User: A lone phenylalanine sits in a site made of helix and strand on my target, antibiotic biosynthesis monooxygenase from Dysgonomonas. What does a nanobody need to fit there?

The target sequence: MDSGKVESTVVLKCKADKIEQFKIAVSQLVHETVKEPGCEIFKIFQNKAQPDEFILWEIFKDEASLDLHMKSEYTQECFSLGLFEVVSATHHTEVI

The starting nanobody: DVQLVESGGGLVQPGGSLRLSCAASGFTFSDYRMSWFRQAPGKEREFIGAISGSGDKTYYADSEKGRFTISRDNSKNTLYLQMNSLRPEDTAVYYCAAPVRYYSDGNPLSLYWGQGTLVTVSS

Backbone model:
């Protein structure tokens, strides 16, 4: 089970008056991130019951791939706007 | 260890000017876009603006048009905020931030924050 992959589920909280700006920013982030050779999964979901809460599910091939993603201009632009906070982050591995 | 240390805050009269500095260490400063935020008493932290890693491109929140200027000196690993025409509503703790990830506990963070520097605008 030692694949070296980096798999995470991240819960994000956005200010209620910034939800539309957040969606625009993360749409661009997803669009660019899925093109990365080291990105296997990068999906963001909105909680239907709590529309200011979002869930990111990401899988990168290895830590180096995640590091390249984090250093990219589109990732840094998205984070630098301060539109959201990380509520929780869970590293995980697939059971089956 | 990532560190961001703000300085240059203090008491200033309305209409005055102040330059804040943010000394960075523990990461490759020129690789990262840097941001300024502030938090006024009883309010949430508010985005002021950001500057690209190279310093070629700046972005400011709509509310801060024309009074504040962000710059950086990559040879000194330092971010700056020049604030002009200060008003009492600019009273806040000012923070710099960097979009760096920690690996020490395995949890990602969206931004790393400095300790802040207090600016008080009062007559």
């Amino acid at each position: 089970m030692d694949s070296g992959k980096v798999e995470s589920t991240v819960v994000l909280k956005c200010k209620a008056d910034k939800i539309e700006q957040f969606k625009i920013a993360v749409s661009q982030l997803v669009h660019e991130t899925v093109k990365e050779p080291g990105c296997e999964i990068f999906k963001i979901f909105q909680n239907k019951a709590q529309p200011d809460e979002f869930i990111l599910w990401e899988i990168f091939k290895d830590e180096a791939s995640l590091d390249l993603h984090m250093k990219s201009e589109y990732t840094q632009e998205c984070f630098s706007l301060g539109l959201f906070e990380v509520v929780s982050a869970t590293h995980h591995t697939e059971v089956i | 260890d990532v560190q961001l240390v703000e300085s240059g805050g203090g008491l200033v009269q309305p209409g005055g000017s102040l330059r804040l500095s943010c000394a960075a260490s523990g990461f490759t400063f020129s690789d990262y876009r840097m941001s300024w935020f502030r938090q006024a008493p009883g309010k949430e932290r508010e985005f002021i603006g950001a500057i690209s890693g190279s310093g070629d491109k700046t972005y400011y929140a709509d509310s801060e048009k024309g009074r504040f200027t962000i710059s950086r000196d990559n040879s000194k690993n330092t971010l700056y905020l020049q604030m002009n025409s200060l008003r009492p509503e600019d009273t806040a703790v000012y923070y710099c931030a960097a979009p760096v990830r920690y690996y020490s506990d395995g949890n990602p963070l969206s931004l790393y924050w400095g300790q802040g520097t207090l600016v008080t605008v009062s007559s």

Expert: We can compare each mutant with the reference, meaning the best design so far. All structures and binding outcomes here are computed estimates, and none has been measured. Numbering runs sequentially along each chain, without an antibody scheme.

User: Up, down, or flat: how does R101E with G106N affect predicted binding?

Expert: Flat, so the start remains the reference. In CDR3, Arg101 forms a salt bridge with target Glu58 and lies against target Leu66 and Met70. Glu101 keeps only the methionine contact, while Asn106, like the glycine, just grazes the target. That salt bridge appears dispensable here.

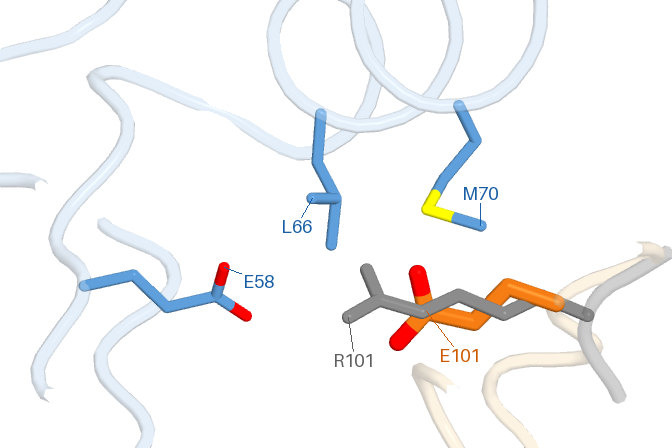
R101E, with the old side chain in gray, the new in orange, and target Glu58, Leu66 and Met70 in blue. Only one of the repeated predictions is pictured each time, with dashes for its possible hydrogen bonds; the text goes by what most predictions agree on, which may be fewer bonds.

User: Does D31H with S35N make the modelled binder stickier?

Expert: No, less sticky. In the reference's CDR1, Asp31 has a backbone hydrogen bond with target Gln76, and Ser35 bonds to the backbone of target Ser80. The mutant cannot be placed reliably, so the fate of those bonds is unknown.

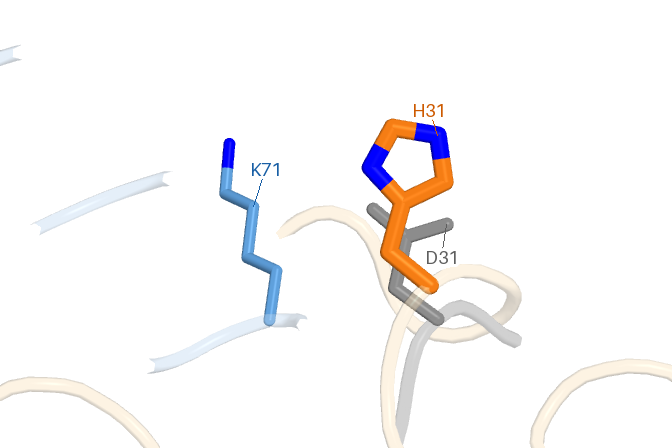
D31H beside target Lys71.

User: Tell me what Y59L, P99H and G106A do to predicted affinity.

Expert: They lower it. Binder Tyr59 normally rests on target Leu81, and binder Pro99 on target Gln76 and Phe79. Changing those rings may spoil the fit, but there is no dependable pose to check.

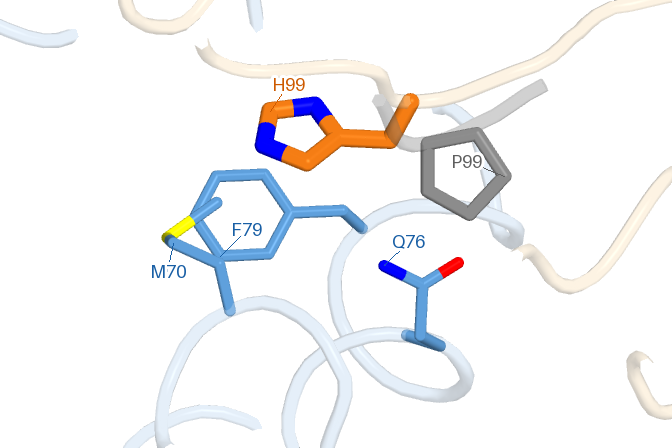
P99H with target Met70, Gln76 and Phe79.

User: Is computed binding up, down, or flat with Y32N, S35K and P99V?

Expert: Sharply down. Binder Tyr32 and Pro99 both lean on target Gln76 in the reference, and a long lysine may not fit where Ser35 meets the target backbone. The mutant's placement is too uncertain to single out a cause.

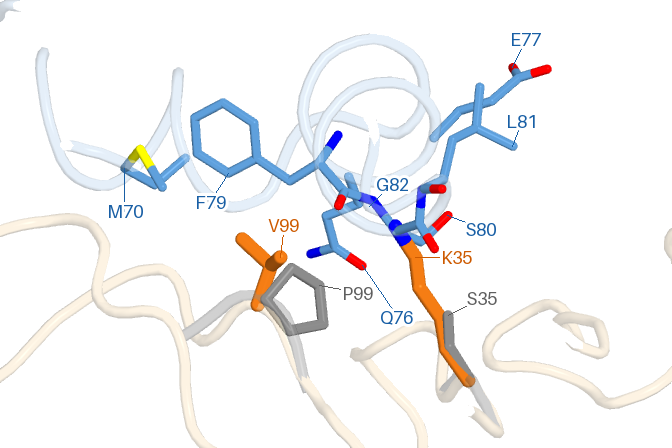
P99V and S35K laid onto the earlier pose, with target Met70, Gln76, Glu77, Phe79, Ser80, Leu81 and Gly82.

User: Are R33V and L109P expected to make it stickier?

Expert: Yes, much stickier, and this becomes the reference. Val33 keeps the arginine's backbone bond and packing with target Gln76 but releases target Glu77 and Ser80. In CDR3, Pro109 settles against target Phe79, which leucine only brushes.

The binder also shifts, so that its Lys57 forms salt bridges with target Glu73 and Glu77, and its Tyr59 hydrogen-bonds to the latter. A rigid, nonpolar proline plausibly suits the aromatic ring, though neither replacement is tested alone.

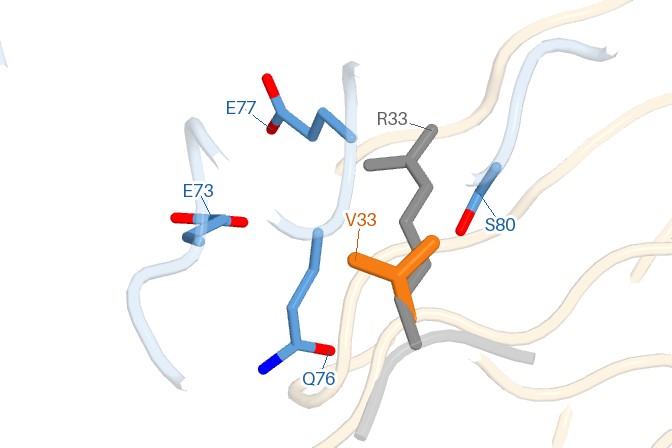
R33V with target Glu73, Gln76, Glu77 and Ser80.

User: What do K57T and Y102D do to modelled affinity?

Expert: They lower it greatly. Thr57 loses the lysine's salt bridges, and Asp102 loses the tyrosine's packing against target Met70 and Lys71. Both replacements also make the binder more negative, probably a poor match for this acidic stretch of the target.

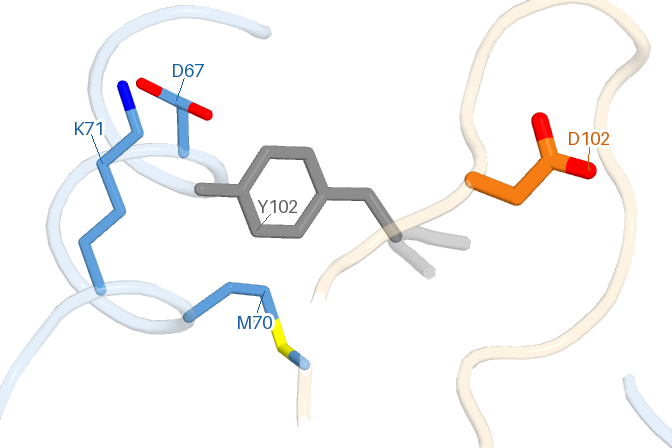
Y102D with target Asp67, Met70 and Lys71.

User: Which way does predicted binding go with P109N and L111F?

Expert: Far down. Polar Asn109 gives up the proline's hold on target Phe79, although Phe111 now reaches that ring. The binder moves, and its Tyr59 loses the bond to target Glu77 and the contact with target Leu81. New polar contacts from CDR1 apparently fail to compensate.

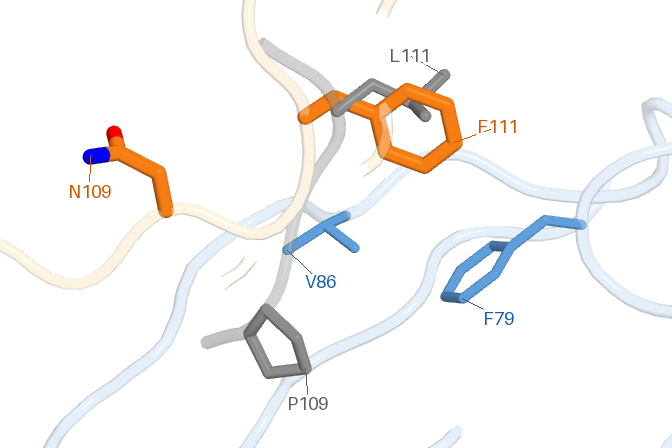
L111F and P109N with target Phe79 and Val86, the old binder laid onto the new pose.

User: Do Y59D and P99T make it stickier in the prediction?

Expert: No, far less sticky, and no trustworthy pose emerges. Aspartate would put a negative charge where Tyr59 bonds to target Glu77, which suggests repulsion. Losing the proline that meets target Gln76 could also contribute.

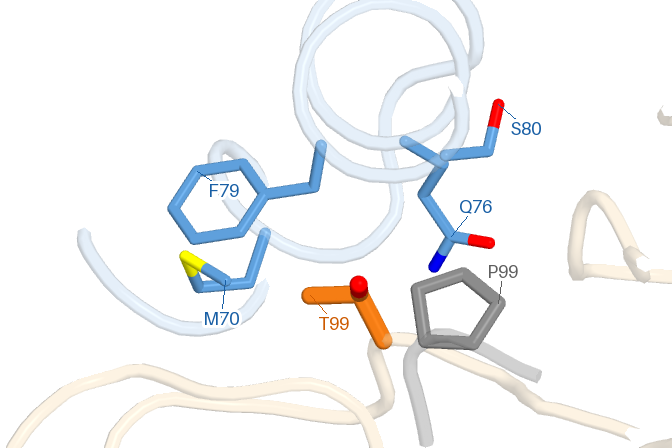
P99T with target Met70, Gln76, Phe79 and Ser80.

User: Tell me how S35F, S52R and P108Y change expected affinity.

Expert: They cut it severely. The binder's serines at 35 and 52 skim target Ser80 and Glu73 respectively, and its Pro108 sits on target Val86. Every replacement is bulkier, so crowding is plausible, but the mutant's position is unresolved.

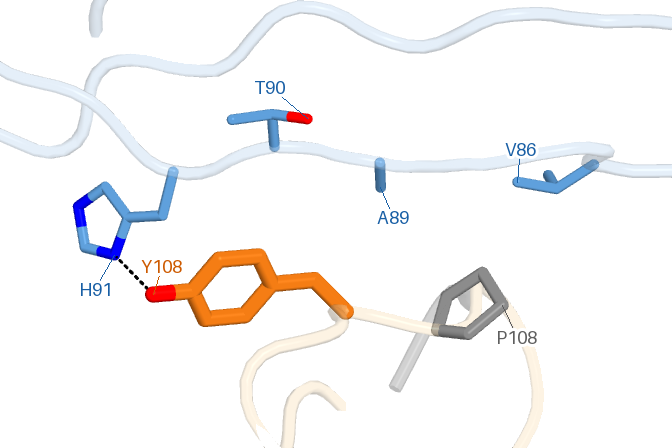
P108Y with target Val86, Ala89, Thr90 and His91.

User: Up, down, or flat for S35Q with Y103A?

Expert: Predicted binding goes down. Gln35 gains a hydrogen bond to the backbone of target Phe79, while Ala103 trades the tyrosine's contact with target His91 for target Val6 and Glu63. The pose shifts, and the loss of packing by binder Phe37, Tyr59 and Pro99 may outweigh the gains.

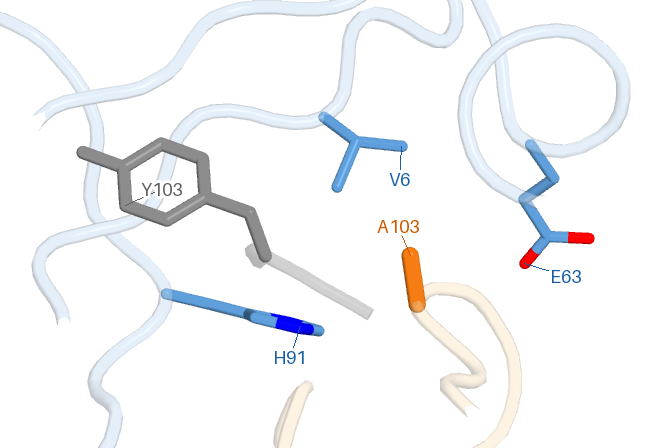
Y103A with target Val6, Glu63 and His91, the old binder laid onto the new pose.

User: Is the mutant with P99L and L111H predicted to be stickier?

Expert: No, less sticky. Leu99 leaves target Gln76 for target Phe79 and Val86, and His111 bonds to that valine's backbone. The repositioned binder loses its Val33 backbone bond and its Lys57 bridge to target Glu77, so the new strand contacts seem to cost it grip on the helix.

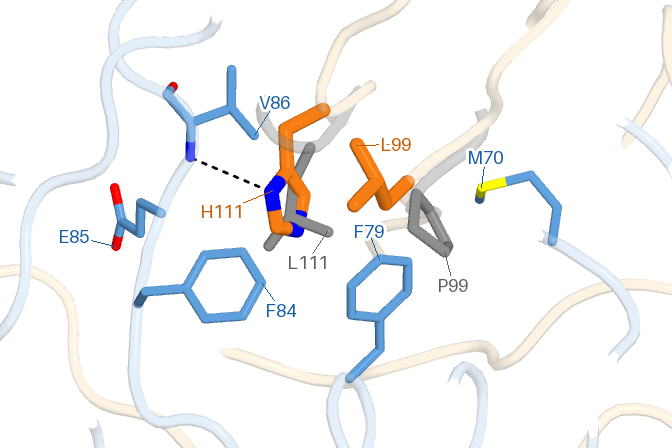
P99L and L111H with target Met70, Phe79, Phe84, Glu85 and Val86, the old binder laid onto the new pose.

User: What do Y32S and Y102R do to computed affinity?

Expert: They lower it. Ser32 hardly reaches target Gln76, where the tyrosine rests, and Arg102 keeps no stable contact in place of the packing against target Met70 and Lys71. Lost aromatic surface is a reasonable explanation.

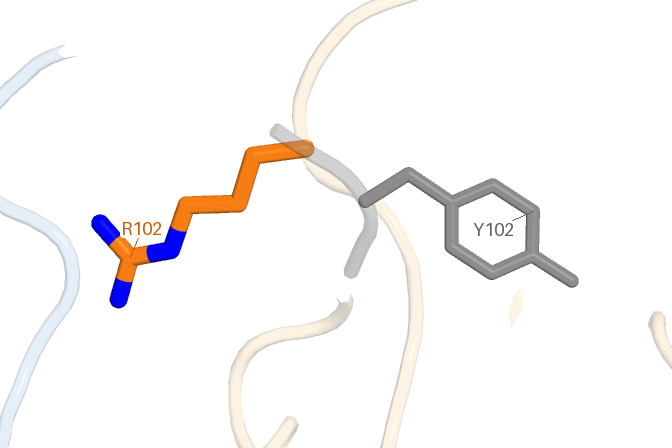
Y102R, the old binder laid onto the new pose, with no target residue near enough to draw.

User: Where does modelled binding go with S35G and Y102D?

Expert: Steeply down, with no reliable placement. Glycine may loosen the binder near target Ser80, and aspartate again removes the ring lying against target Met70 and Lys71. Their effects cannot be separated.

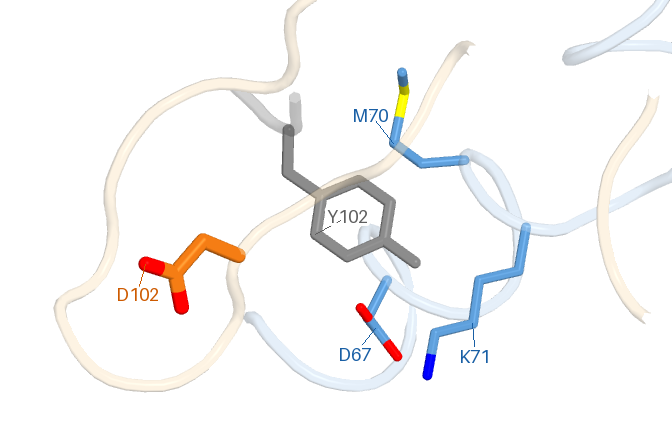
Y102D laid onto the earlier pose, with target Asp67, Met70 and Lys71.

User: Should S52I with Y103V make it stickier?

Expert: No, it is predicted to be less sticky. Ile52 makes only glancing contacts, while Val103 stays on target His91 and adds target Val6 and Glu63. The accompanying shift separates binder Tyr59 from target Glu77 and binder Phe37 from target Gly82, which may cost more.

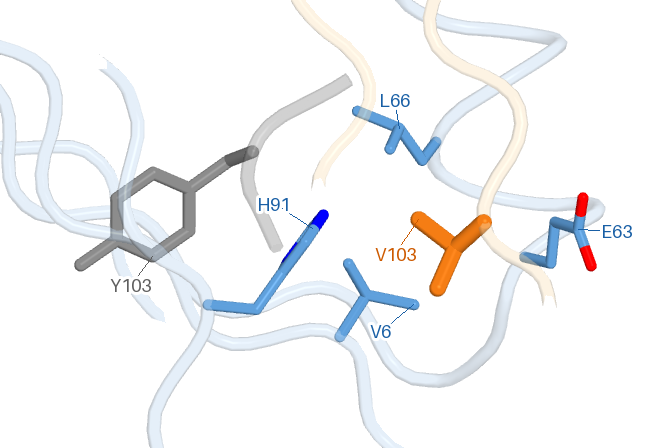
Y103V with target Val6, Glu63, Leu66 and His91, the old binder laid onto the new pose.

User: Tell me what D56S and Y102R do to predicted affinity.

Expert: They reduce it. Binder position 56 has no lasting contact either way. Arg102 exchanges the tyrosine's packing for a salt bridge with target Asp67, but binder Pro108 and Pro109 come off target Val86 and Phe79, and binder Lys57 loses target Glu77. The new charge pair seems a poor trade.

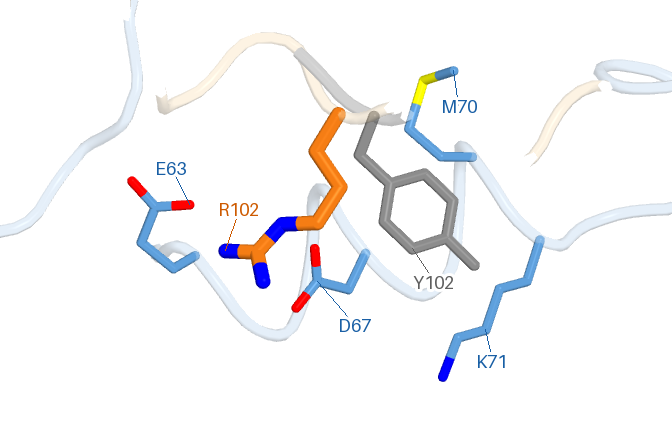
Y102R with target Glu63, Asp67, Met70 and Lys71.

User: Up, down, or flat: how does L111F alone affect computed binding?

Expert: Up, making this the reference. Leu111 only brushes target Phe79 and Ser80, whereas the larger ring presses on that serine, as does binder Val33 after a shift. Better coverage of the helix may offset contacts lost by binder Tyr102 and Tyr103. This also points to P109N as the liability in the earlier pairing.

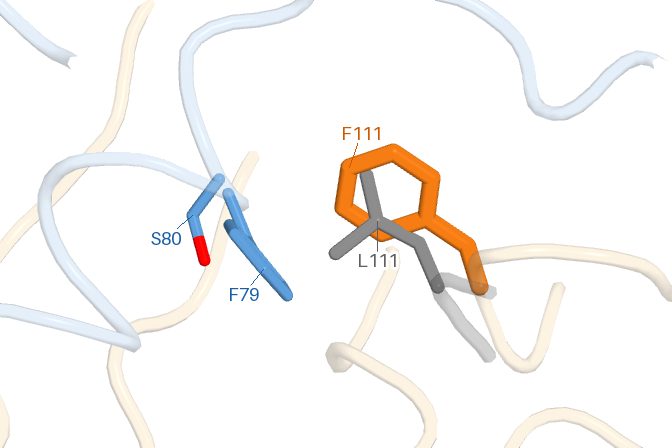
L111F with target Phe79 and Ser80.

User: Do V33Y, V100P and F111L make the modelled binder stickier?

Expert: Yes, stickier, and all are carried into the new reference. Tyr33 keeps the valine's contacts and extends to target Glu73 and Glu77. Pro100 nestles against target Met70 and Phe79, where valine only grazes the methionine, and the restored Leu111 also meets target Phe79. Elsewhere, binder Tyr103 gains a hydrogen bond to target Ser8. Broader packing probably helps, but the credit belongs to the combination.

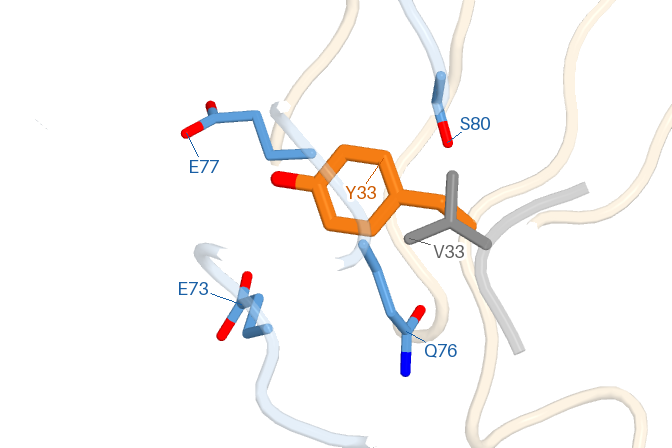
V33Y with target Glu73, Gln76, Glu77 and Ser80.

User: What happens to expected affinity with Y33V, P100T and Y102A?

Expert: It falls a long way. Val33 retreats to target Gln76 alone, Thr100 loses the proline's packing against target Met70 and Phe79, and Ala102 drops already faint contacts. Thinner coverage of the helical face is the likely cause.

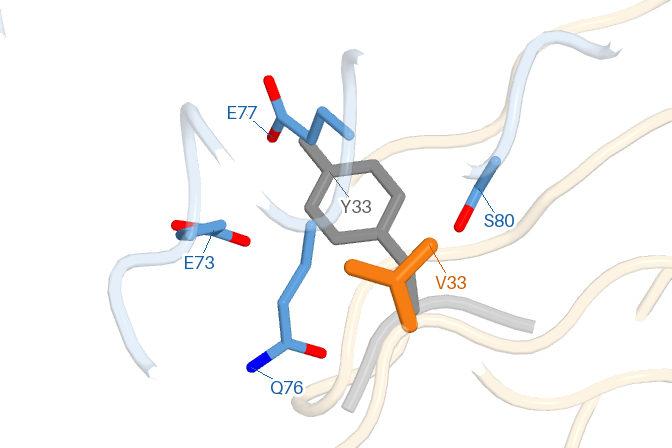
Y33V with target Glu73, Gln76, Glu77 and Ser80.

User: Is predicted binding up, down, or flat with Y33R?

Expert: Down, so the reference stands. Arg33 gains a salt bridge with target Glu77 and a hydrogen bond to target Ser80, but lacks the tyrosine's contact with target Glu73. Binder Ala50 also parts from target Ser80. This isolated replacement suggests that a broad ring serves better here than extra polar bonds.

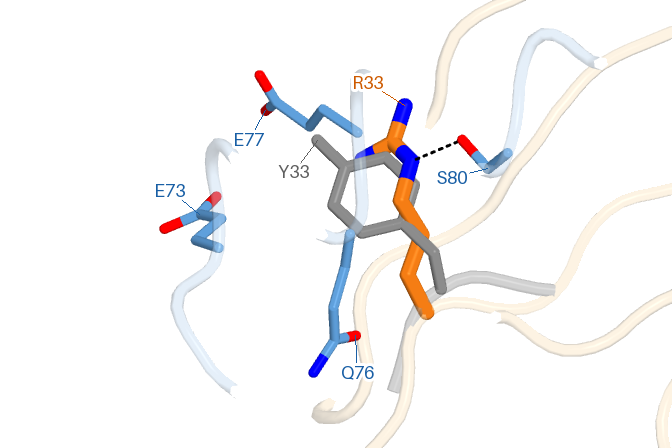
Y33R with target Glu73, Gln76, Glu77 and Ser80.

User: Which design ranks highest overall?

Expert: The one that differs from the start by R33Y, V100P and L109P. It is predicted to bind far better than the start, and its interface is modelled with confidence.

Its sequence: DVQLVESGGGLVQPGGSLRLSCAASGFTFSDYYMSWFRQAPGKEREFIGAISGSGDKTYYADSEKGRFTISRDNSKNTLYLQMNSLRPEDTAVYYCAAPPRYYSDGNPPSLYWGQGTLVTVSS

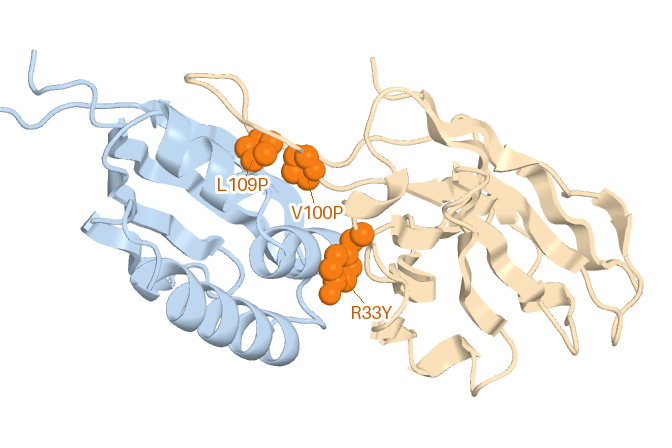
The whole final complex, with the target pale blue, the binder pale orange, and side chains that differ from the start as orange spheres.

User: So what does this target want from a binder?

Expert: The predictions favor compact, nonpolar side chains around target Met70 and Phe79. Binder Pro100 and Pro109 touch both, and Leu111 joins them at the phenylalanine. Along the target's helical face from Glu73 to Leu81, they favor tyrosines at binder positions 33 and 59, with Lys57 offering a positive charge and Tyr32 and Pro99 resting on target Gln76. Binder Tyr103 and Pro108 extend the interface onto the strands.

They disfavor acidic replacements at binder positions 59 and 102, polar ones at 100 and 109, and changes to Ser35 or Pro99, though all of that evidence comes from combined replacements. They also argue against giving up close packing just to add a salt bridge.